A phenylalanine on a β-strand of the target, an FAD:protein FMN transferase from Cytophagales, lay beneath the tail of an 84-residue helical minibinder. All structures here were computed, and so was every verdict on binding; nothing was measured.

Target sequence: MNNRRKNTIYSIVLLSLVAIVYLYRKNQAVQQQQKQTNTSKTSTDQSTPSANNLTVKVTGTTMGKIVYNVTYLDEKKRDLKPGIDSVLVAFNQSLSTYIPNSEISTFNKGTDALSPTKMFERVFLRSQEIYRTTSGAFDPTISPLINAWGFGFKKAEKGKIAVDSLLQYVGFDKYLKYTDKKITKTKAGIMLDFSAIAKGYAVDVVGEYLVSEGIKDYAVEIGGEVRCQGKNNEGRTWLFGVKDPQYKEKNRSSAFAAIYLDNKGMATSGNYENFYIKDGKKYAHTIDPKTGYPVEHSLLSASVLANDCMTADAYATAFMVMGLEKAKKVLEAQADLEAFLIYADAEGKLQFFATEGAKKYLAK

Starting binder: MSEFIQKLVDFMKEKGAKGKAKLLVKFVKKVENGEPFTEEEKEELRDFLTDLMKFLIENGGDFFDEEFRNYAHFLIMYFLYLAQ

Structure prediction before any mutation:
Amino acid sequence: MNNRRKNTIYSIVLLSLVAIVYLYRKNQAVQQQQKQTNTSKTSTDQSTPSANNLTVKVTGTTMGKIVYNVTYLDEKKRDLKPGIDSVLVAFNQSLSTYIPNSEISTFNKGTDALSPTKMFERVFLRSQEIYRTTSGAFDPTISPLINAWGFGFKKAEKGKIAVDSLLQYVGFDKYLKYTDKKITKTKAGIMLDFSAIAKGYAVDVVGEYLVSEGIKDYAVEIGGEVRCQGKNNEGRTWLFGVKDPQYKEKNRSSAFAAIYLDNKGMATSGNYENFYIKDGKKYAHTIDPKTGYPVEHSLLSASVLANDCMTADAYATAFMVMGLEKAKKVLEAQADLEAFLIYADAEGKLQFFATEGAKKYLAK
Amino acid sequence: MSEFIQKLVDFMKEKGAKGKAKLLVKFVKKVENGEPFTEEEKEELRDFLTDLMKFLIENGGDFFDEEFRNYAHFLIMYFLYLAQ
Repeated sequence: MNNRRKNTIYSIVLLSLVAIVYLYRKNQAVQQQQKQTNTSKTSTDQSTPSANNLTVKVTGTTMGKIVYNVTYLDEKKRDLKPGIDSVLVAFNQSLSTYIPNSEISTFNKGTDALSPTKMFERVFLRSQEIYRTTSGAFDPTISPLINAWGFGFKKAEKGKIAVDSLLQYVGFDKYLKYTDKKITKTKAGIMLDFSAIAKGYAVDVVGEYLVSEGIKDYAVEIGGEVRCQGKNNEGRTWLFGVKDPQYKEKNRSSAFAAIYLDNKGMATSGNYENFYIKDGKKYAHTIDPKTGYPVEHSLLSASVLANDCMTADAYATAFMVMGLEKAKKVLEAQADLEAFLIYADAEGKLQFFATEGAKKYLAK
Repeated sequence: MSEFIQKLVDFMKEKGAKGKAKLLVKFVKKVENGEPFTEEEKEELRDFLTDLMKFLIENGGDFFDEEFRNYAHFLIMYFLYLAQ
């Protein structure tokens, strides 16, 4: 067969494959592809199917309307949704400022010392550590400022914002003490809000519940925050991102625009939320707890990888407060953190920074 | 193309950004085919991603739920990595 005939045959085969991929994609839901980043089973299907499919998928909602997707390997194929929902109910009863009788809401109303639940204590102590390593950029006492700017769980009051007055109520280490398993306020009116760390902690709570049930291999996603442990059913690293249906035909361990997570949590914070959520009101979402005003820097997004999702979530928020150069300094000092940062250069063009250790998680 | 990409392309066409939609399809196909980017193509990609982000900020509003915004962010991040 001469080269012209081989090229003609190759071109016909290639066009046929493109048509098959196009038709396949038209029939897929975007939501299904997002869910399948957790399993990699569909995107990583080899030419040899698994003889034992141990994969279980559970979906639901929490924290109002936030969708969760949980995938795990279980020889018993148990439906663990009731247990997942139960630990999320307990999570919300401890940490939700939107539940009037929650542990945090009750603490915020009064001046009594709190003997915290394990969930509350764990989030409090981790917040204290991250408050310190970020020099106060992560500050869970910021809610008076957030509410005054109209971004928080309370409706903003009409009239002038009195930033200097509200700043007197912001200072996590200054106003909150942990001694002898009790949490106290040194000033009346101090408010805790763990929303900047809580979604990541919810991911960790679900992951820990799965481990308590003997699950070794899982992927948990809640509202874009993720944590993985172990491997998928094909023995491969868990995969998140946009998958190409061609994975079944070309390379089942790769994805189009995806990352591989190996025993990590990942969380993202960024100005996308300000535009998508607050259309018609283009206020900066991020308030600097030191100045009381919206931040003015070029960092647009921070995606943080850490050993747990709670840590990733808090640092992603802190990076959006402190900006690019201070975020890089924290990343240099914290060996267990990796990050992807999107920022605007002086001409307003998008630029990308990744820590060296983060690059290995990117799909090829 | 994924259903996410097709939905984004359709939205861009609906908003009168047909030229930007064609560029998105071009870059997606290069990645799907494993084709490397030249230095000129990397610069073109960065310019396109800047324009895409501005488009999403101006037009995304209530049309896109949180899940779609997470995928759009991930797409922009990954393509910026490829443009390094």

That phenylalanine was Phe352. The binder's fourth helix lay across it and neighboring strands, while helix 3 met Tyr272 and Lys349 and helix 2 met Phe256. Below, all substitutions are in the binder; residues numbered above 84 are the target's, and lower ones are the binder's unless stated.

Trial 1 was E32F/Y81W. Glu32 in helix 2 had rested on Phe256 and made a backbone hydrogen bond with Lys250, near the like-charged Asp244; Tyr81 in helix 4 had touched Phe352 and Leu362. The modelled interaction got much weaker, and the starting design remained the running best. Trp81 kept its partners and added Lys364, but the binder shifted, Val28 left Phe256, and Phe32 only grazed the target's Ile20. Either larger ring may have unseated the binder.

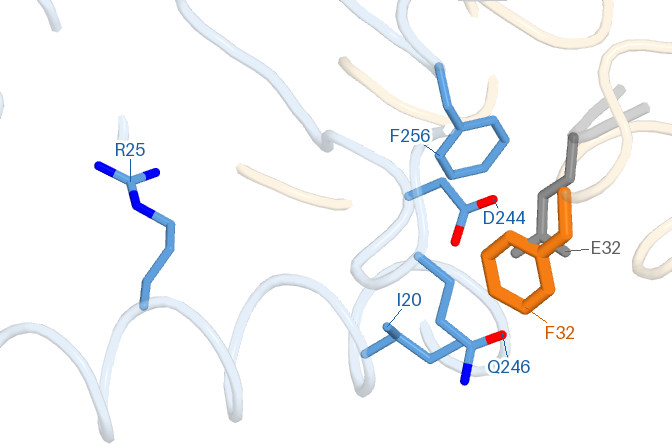
E32F with target Ile20, Asp244, Gln246 and Phe256; close-ups show the old side chain gray, the new one orange and target residues blue. The close-ups each come from a single predicted structure, whose polar contacts are dashed; some don't hold up in repeat predictions, and the text doesn't count them.

Trial 2 combined I57V/F74I. Ile57 in helix 3 had leaned on Phe275, and Phe74 in helix 4 had covered Gly241, Ala257, Ala258 and Ile259. This was a better predicted binder and became the running best. In a shifted pose, Val57 met Tyr272 and Tyr276 and Ile74 met Phe240 and Ile259, although His73 lost its hydrogen bond to Ser301. Smaller branched side chains perhaps let the helices settle more comfortably, but neither substitution was tested alone.

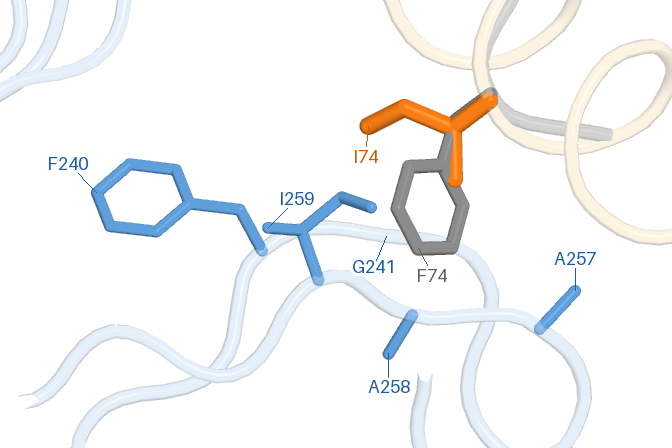
F74I with target Phe240, Gly241 and Ala257 to Ile259, the old binder laid onto the new pose.

In trial 3, V57I/I76T restored isoleucine where Val57 touched Tyr272 and Tyr276, and replaced Ile76, which brushed Leu350 from helix 4. The variant was expected to be a weaker binder and was dropped. The pose moved, leaving Ile57 only glancing the target's Ile9 and Thr76 glancing Ile342. Either extra bulk at 57 or a less hydrophobic residue at 76 could have been responsible.

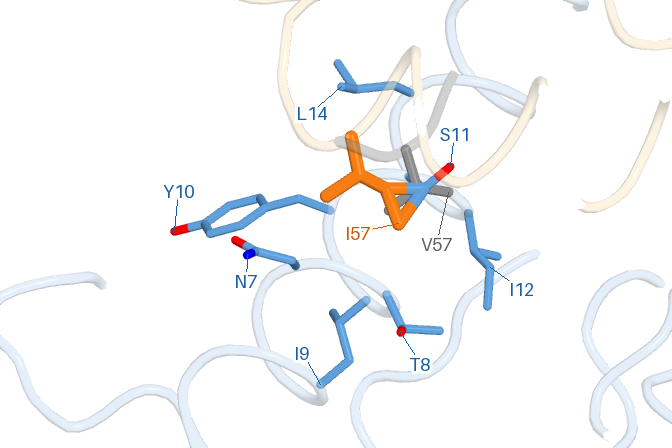
V57I with target Ile9, Tyr10 and neighbors.

Trial 4, S2Y/R69W, changed two marginal residues: Ser2 skimmed Val242, Lys243 and Pro245, and Arg69 in helix 4 skimmed the target's Ser11. The pair was predicted to be tolerated, without gain, and was not kept. Tyr2 spread over Val242, Lys243, Asp244 and Phe256, while Trp69 found no lasting partner. The added packing may have been offset by a shift that took Tyr78 off Ala363.

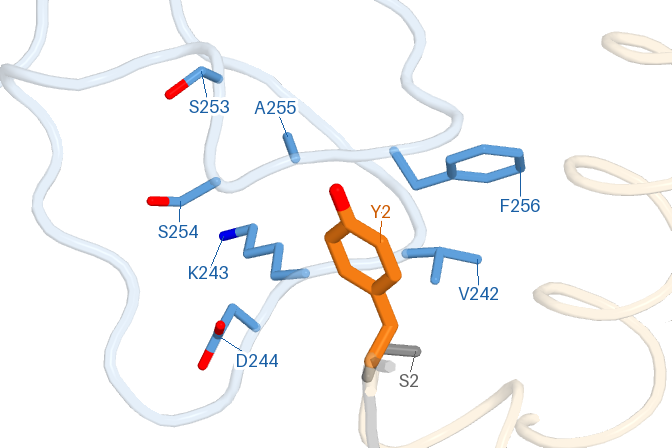
S2Y with target Val242, Lys243, Asp244 and Phe256.

E58I/L80Y followed in trial 5. Glu58 in helix 3 had no consistent contact, whereas Leu80 in helix 4 nestled among Ile342, Leu350 and Phe352. The result was a far poorer predicted binder and was discarded. No reliable pose emerged, so I can only infer that tyrosine fitted that hydrophobic patch badly.

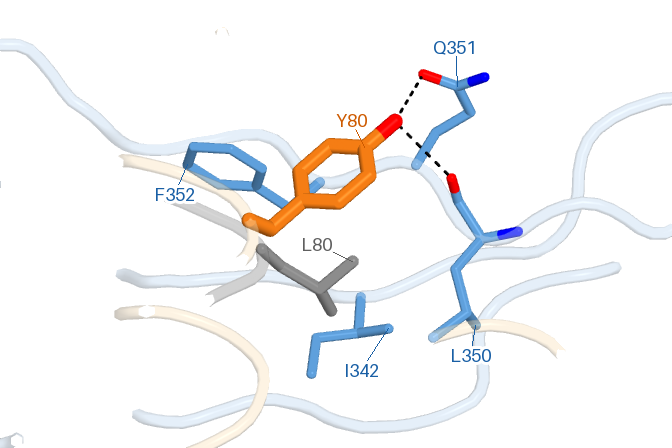
L80Y with target Ile342, Leu350, Gln351 and Phe352.

Trial 6 tested L49M/L80E, changing the same Leu80 along with Leu49, which lightly touched Leu350 from helix 3. The substitutions were predicted to be severely damaging and were not kept. Again the binder could not be placed with confidence. Burying a carboxylate among nonpolar side chains is costly, making Glu80 the likelier culprit.

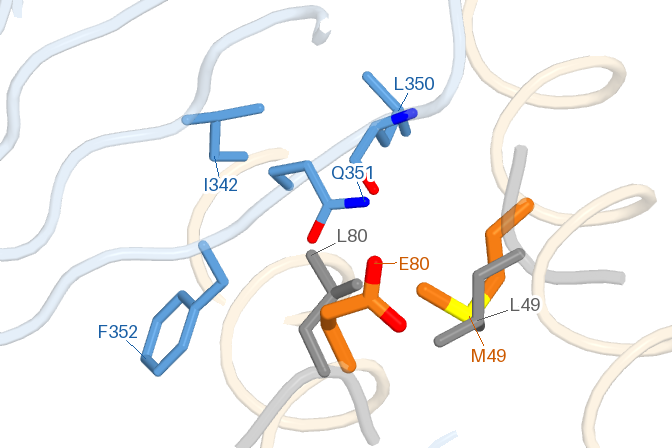
L80E and L49M with target Ile342, Leu350 and Phe352.

Trial 7 brought E32R/M53W. Glu32 lay against Phe256, and Met53 in helix 3 against Tyr272, Phe275 and Leu350. The modelled interaction got stronger, making this the running best. The pose adjusted: Arg32 formed a salt bridge with Asp244 and a hydrogen bond with Gln246, Asn33 hydrogen-bonded to Lys250, and Trp53 spanned Tyr272, Leu300, Ile342 and Leu350. Charge complementarity and fuller hydrophobic packing both plausibly helped, in unknown proportions.

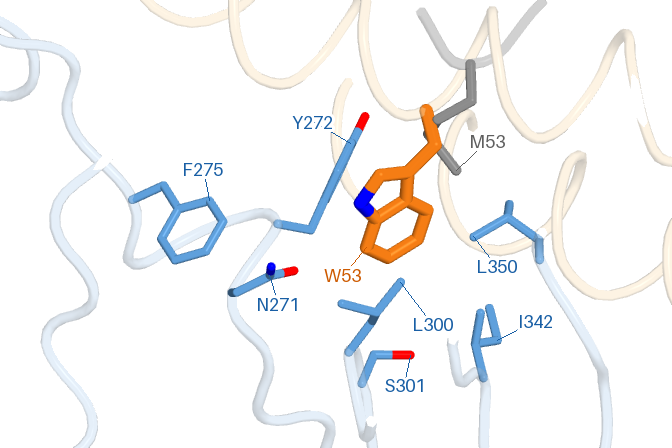
M53W with target Tyr272, Phe275, Leu300, Ile342 and Leu350.

Trial 8 made M77K/L80F in helix 4. Met77 had sat on Ile259, Phe340 and Phe352, next to Leu80 in its usual patch. This design was expected to be a much weaker binder and was set aside. Lys77 hydrogen-bonded to Ser303 and Phe80 added Gln351, but the binder moved, losing the Arg46–Leu350, Val57–Phe275 and His73–Ser301 contacts. One hydrogen bond probably could not pay for a charge between aromatic rings, and Phe80 may have been too bulky.

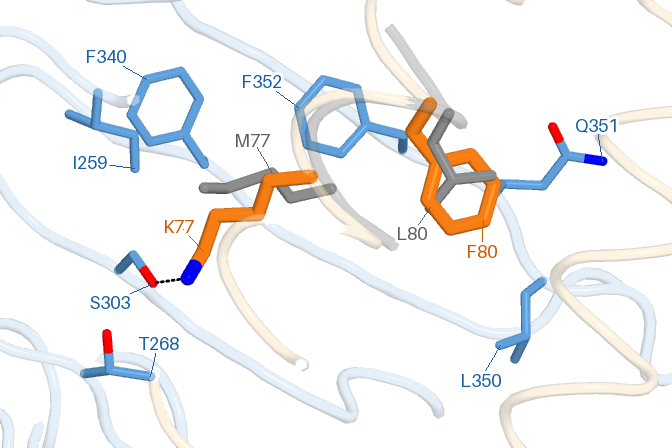
M77K and L80F with target Ile259, Ser303, Phe340, Leu350 and Phe352.

In trial 9, G60A/R69K, Gly60 in helix 3 had been free of the target and Arg69 had rested on Tyr272. Predicted binding held level, so the running best stood. Ala60 grazed Tyr272 and Glu273, while Lys69 made a backbone hydrogen bond with Tyr272 and a salt bridge with Glu273. His73 left Tyr272, so the changes may have amounted to an even trade.

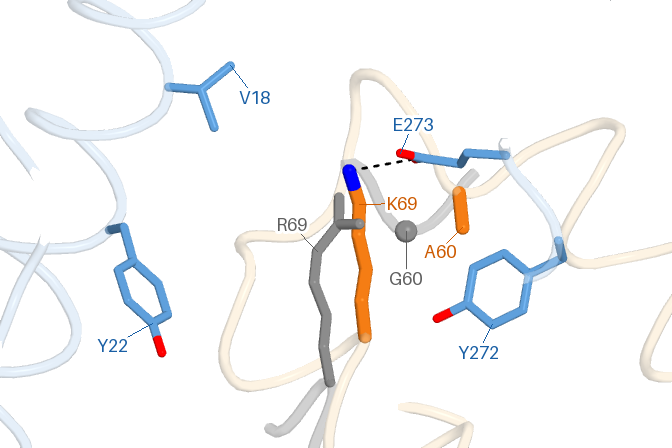
R69K and G60A with target Tyr272 and Glu273.

Trial 10 was D62E/F63I, at the end of helix 3, where Asp62 touched the target's Tyr10 and Phe63 had no regular partner. The modelled interaction was essentially unchanged, and neither substitution was retained. Both new residues stayed clear of the target, suggesting that the Tyr10 contact mattered little.

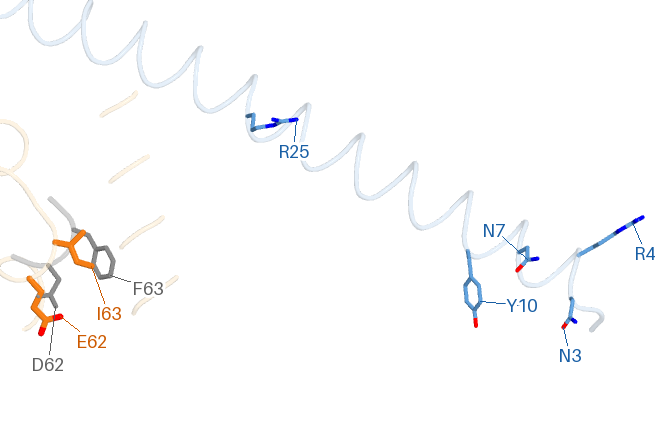
D62E and F63I with target Asn7, Tyr10 and Arg25.

N70T/A72M, in trial 11, altered helix 4 where Asn70 brushed Glu221, Gly223 and Gly224, and Ala72 brushed Tyr272. This was predicted to be tolerated but no better, and was not adopted. Thr70 settled against Gly224 and Phe240, Met72 remained peripheral, Tyr71 gained a hydrogen bond to Glu221, and Arg46 left Leu350. The contacts do not explain why the gains brought no benefit.

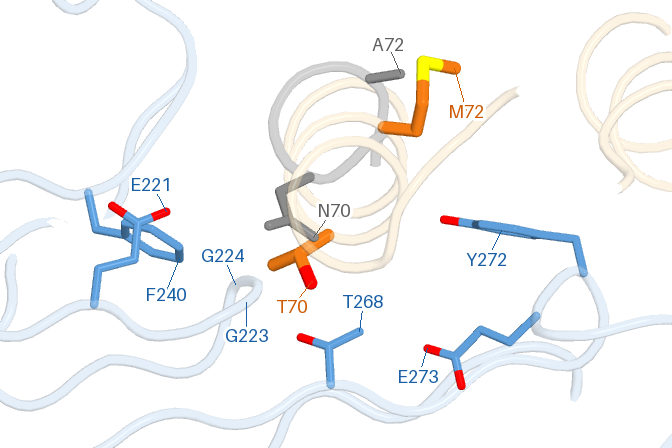
N70T and A72M with target Glu221, Gly224, Phe240 and Tyr272.

Trial 12 paired E14N/L80I. Glu14 in helix 1 lay away from the interface, and Leu80 still contacted Ile342, Leu350 and Phe352. The variant was a much poorer predicted binder and was dropped. Asn14 stayed out of contact and Ile80 kept leucine's partners, adding Gln351, yet Asn33–Lys250, Arg46–Leu350 and Val57–Phe275 were lost. Isoleucine's branching near the backbone may have spoiled a fit that depended on shape, though an indirect effect from Asn14 remained possible.

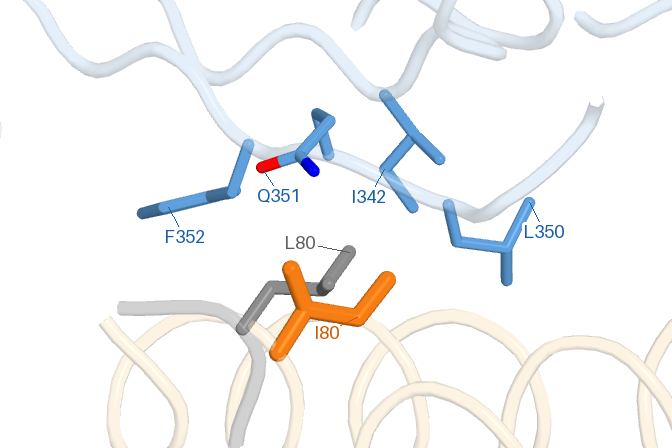
L80I with target Ile342, Leu350, Gln351 and Phe352.

Trial 13 used E14V/E66K. Beyond the noncontacting Glu14, it replaced Glu66 in helix 4, which touched Gly223 and had formed a salt bridge with Lys199 in the starting design. The modelled interaction weakened sharply, and the running best was retained. Valine at 14 made no lasting contact, while Lys66 sat near the like-charged Lys199, and the binder shifted, taking Phe4 and Ile5 off Val242. Repulsion was a plausible cause, although losing Glu14 could also have mattered.

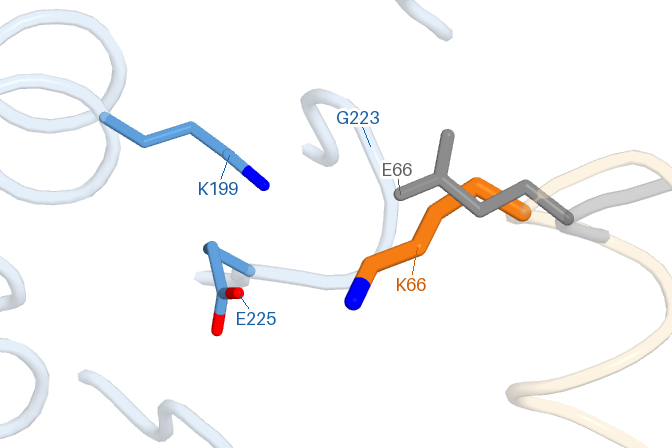
E66K with target Lys199, Gly223 and Glu225, the old binder laid onto the new pose.

Trial 14, Y78F/F79K, changed adjacent aromatics in helix 4. Tyr78 had touched Ala257, Leu362 and Ala363, hydrogen-bonding to the Ala363 backbone, and Phe79 had lain against Phe256. The pair was predicted to be highly damaging and was discarded. With no trustworthy pose, the loss of the tyrosine hydroxyl and the swap of a ring for a charge both remained suspects.

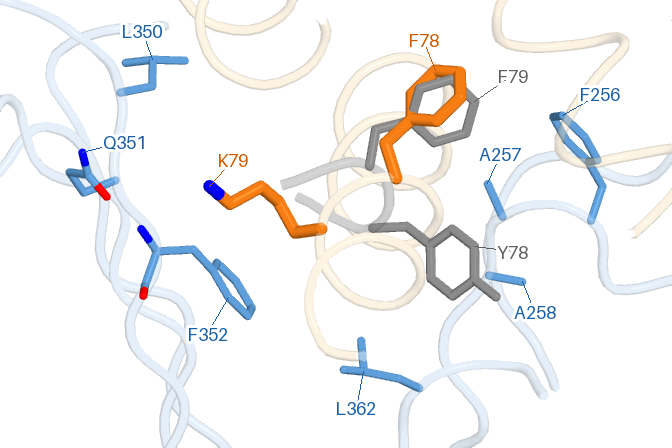
Y78F and F79K with target Phe256, Ala257 and Leu362, the variant laid onto the earlier design's pose.

Trial 15 introduced D47W/D65G. Asp47 in helix 3 had formed a salt bridge with Lys349, while the loop residue Asp65 had no persistent contact. Binding was expected to be about the same, and the pair was not carried forward. In a shifted pose, Trp47 lay against Glu347 and Lys349, and Gly65 stayed clear. Packing may have compensated for the lost ion pair.

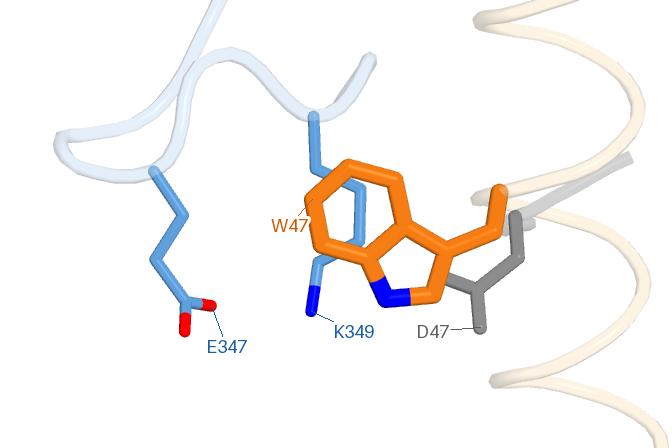
D47W with target Glu347 and Lys349.

The overall best came from trial 7 and carried E32R/M53W/I57V/F74I. It was a far better predicted binder than the start, with a confidently modelled interface.

Final binder: MSEFIQKLVDFMKEKGAKGKAKLLVKFVKKVRNGEPFTEEEKEELRDFLTDLWKFLVENGGDFFDEEFRNYAHILIMYFLYLAQ

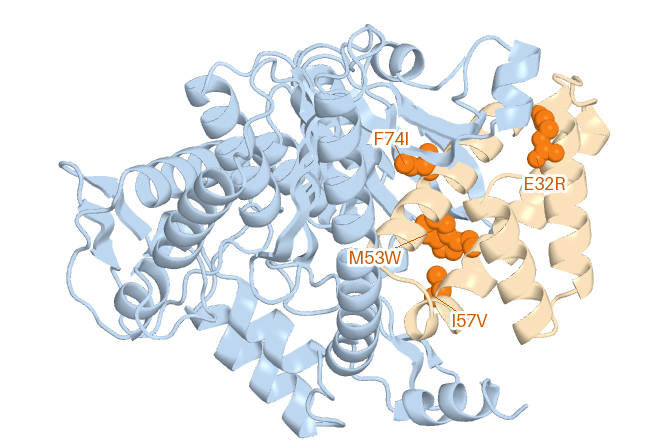
The final complex, with the target pale blue, the binder pale orange and side chains that differ from the start as orange spheres.

Because substitutions always came in pairs, individual preferences were inferences. The predictions favored a hydrophobic helix 4 face on the target's strands: Ile74 against Phe240 and Ile259, Met77 against Phe340 and Phe352, Tyr78 reaching the Ala363 backbone, Phe79 on Phe256, and Tyr81 on Phe352. Above all they favored Leu80 among Ile342, Leu350 and Phe352, since every variant with tyrosine, glutamate, phenylalanine or isoleucine there was a much poorer predicted binder.

Around Tyr272, the predictions favored a large aromatic at 53 and a small branched residue at 57. At the edges, they favored arginine at 32 facing Asp244 and an acid at 66 on the Lys199 side, while positions 2, 47, 60, 62, 63, 65, 69, 70 and 72 accepted the changes tried. They argued against charges at 77, 79 and 80, lysine near Lys199, and assuming that extra contacts alone would make a better predicted binder.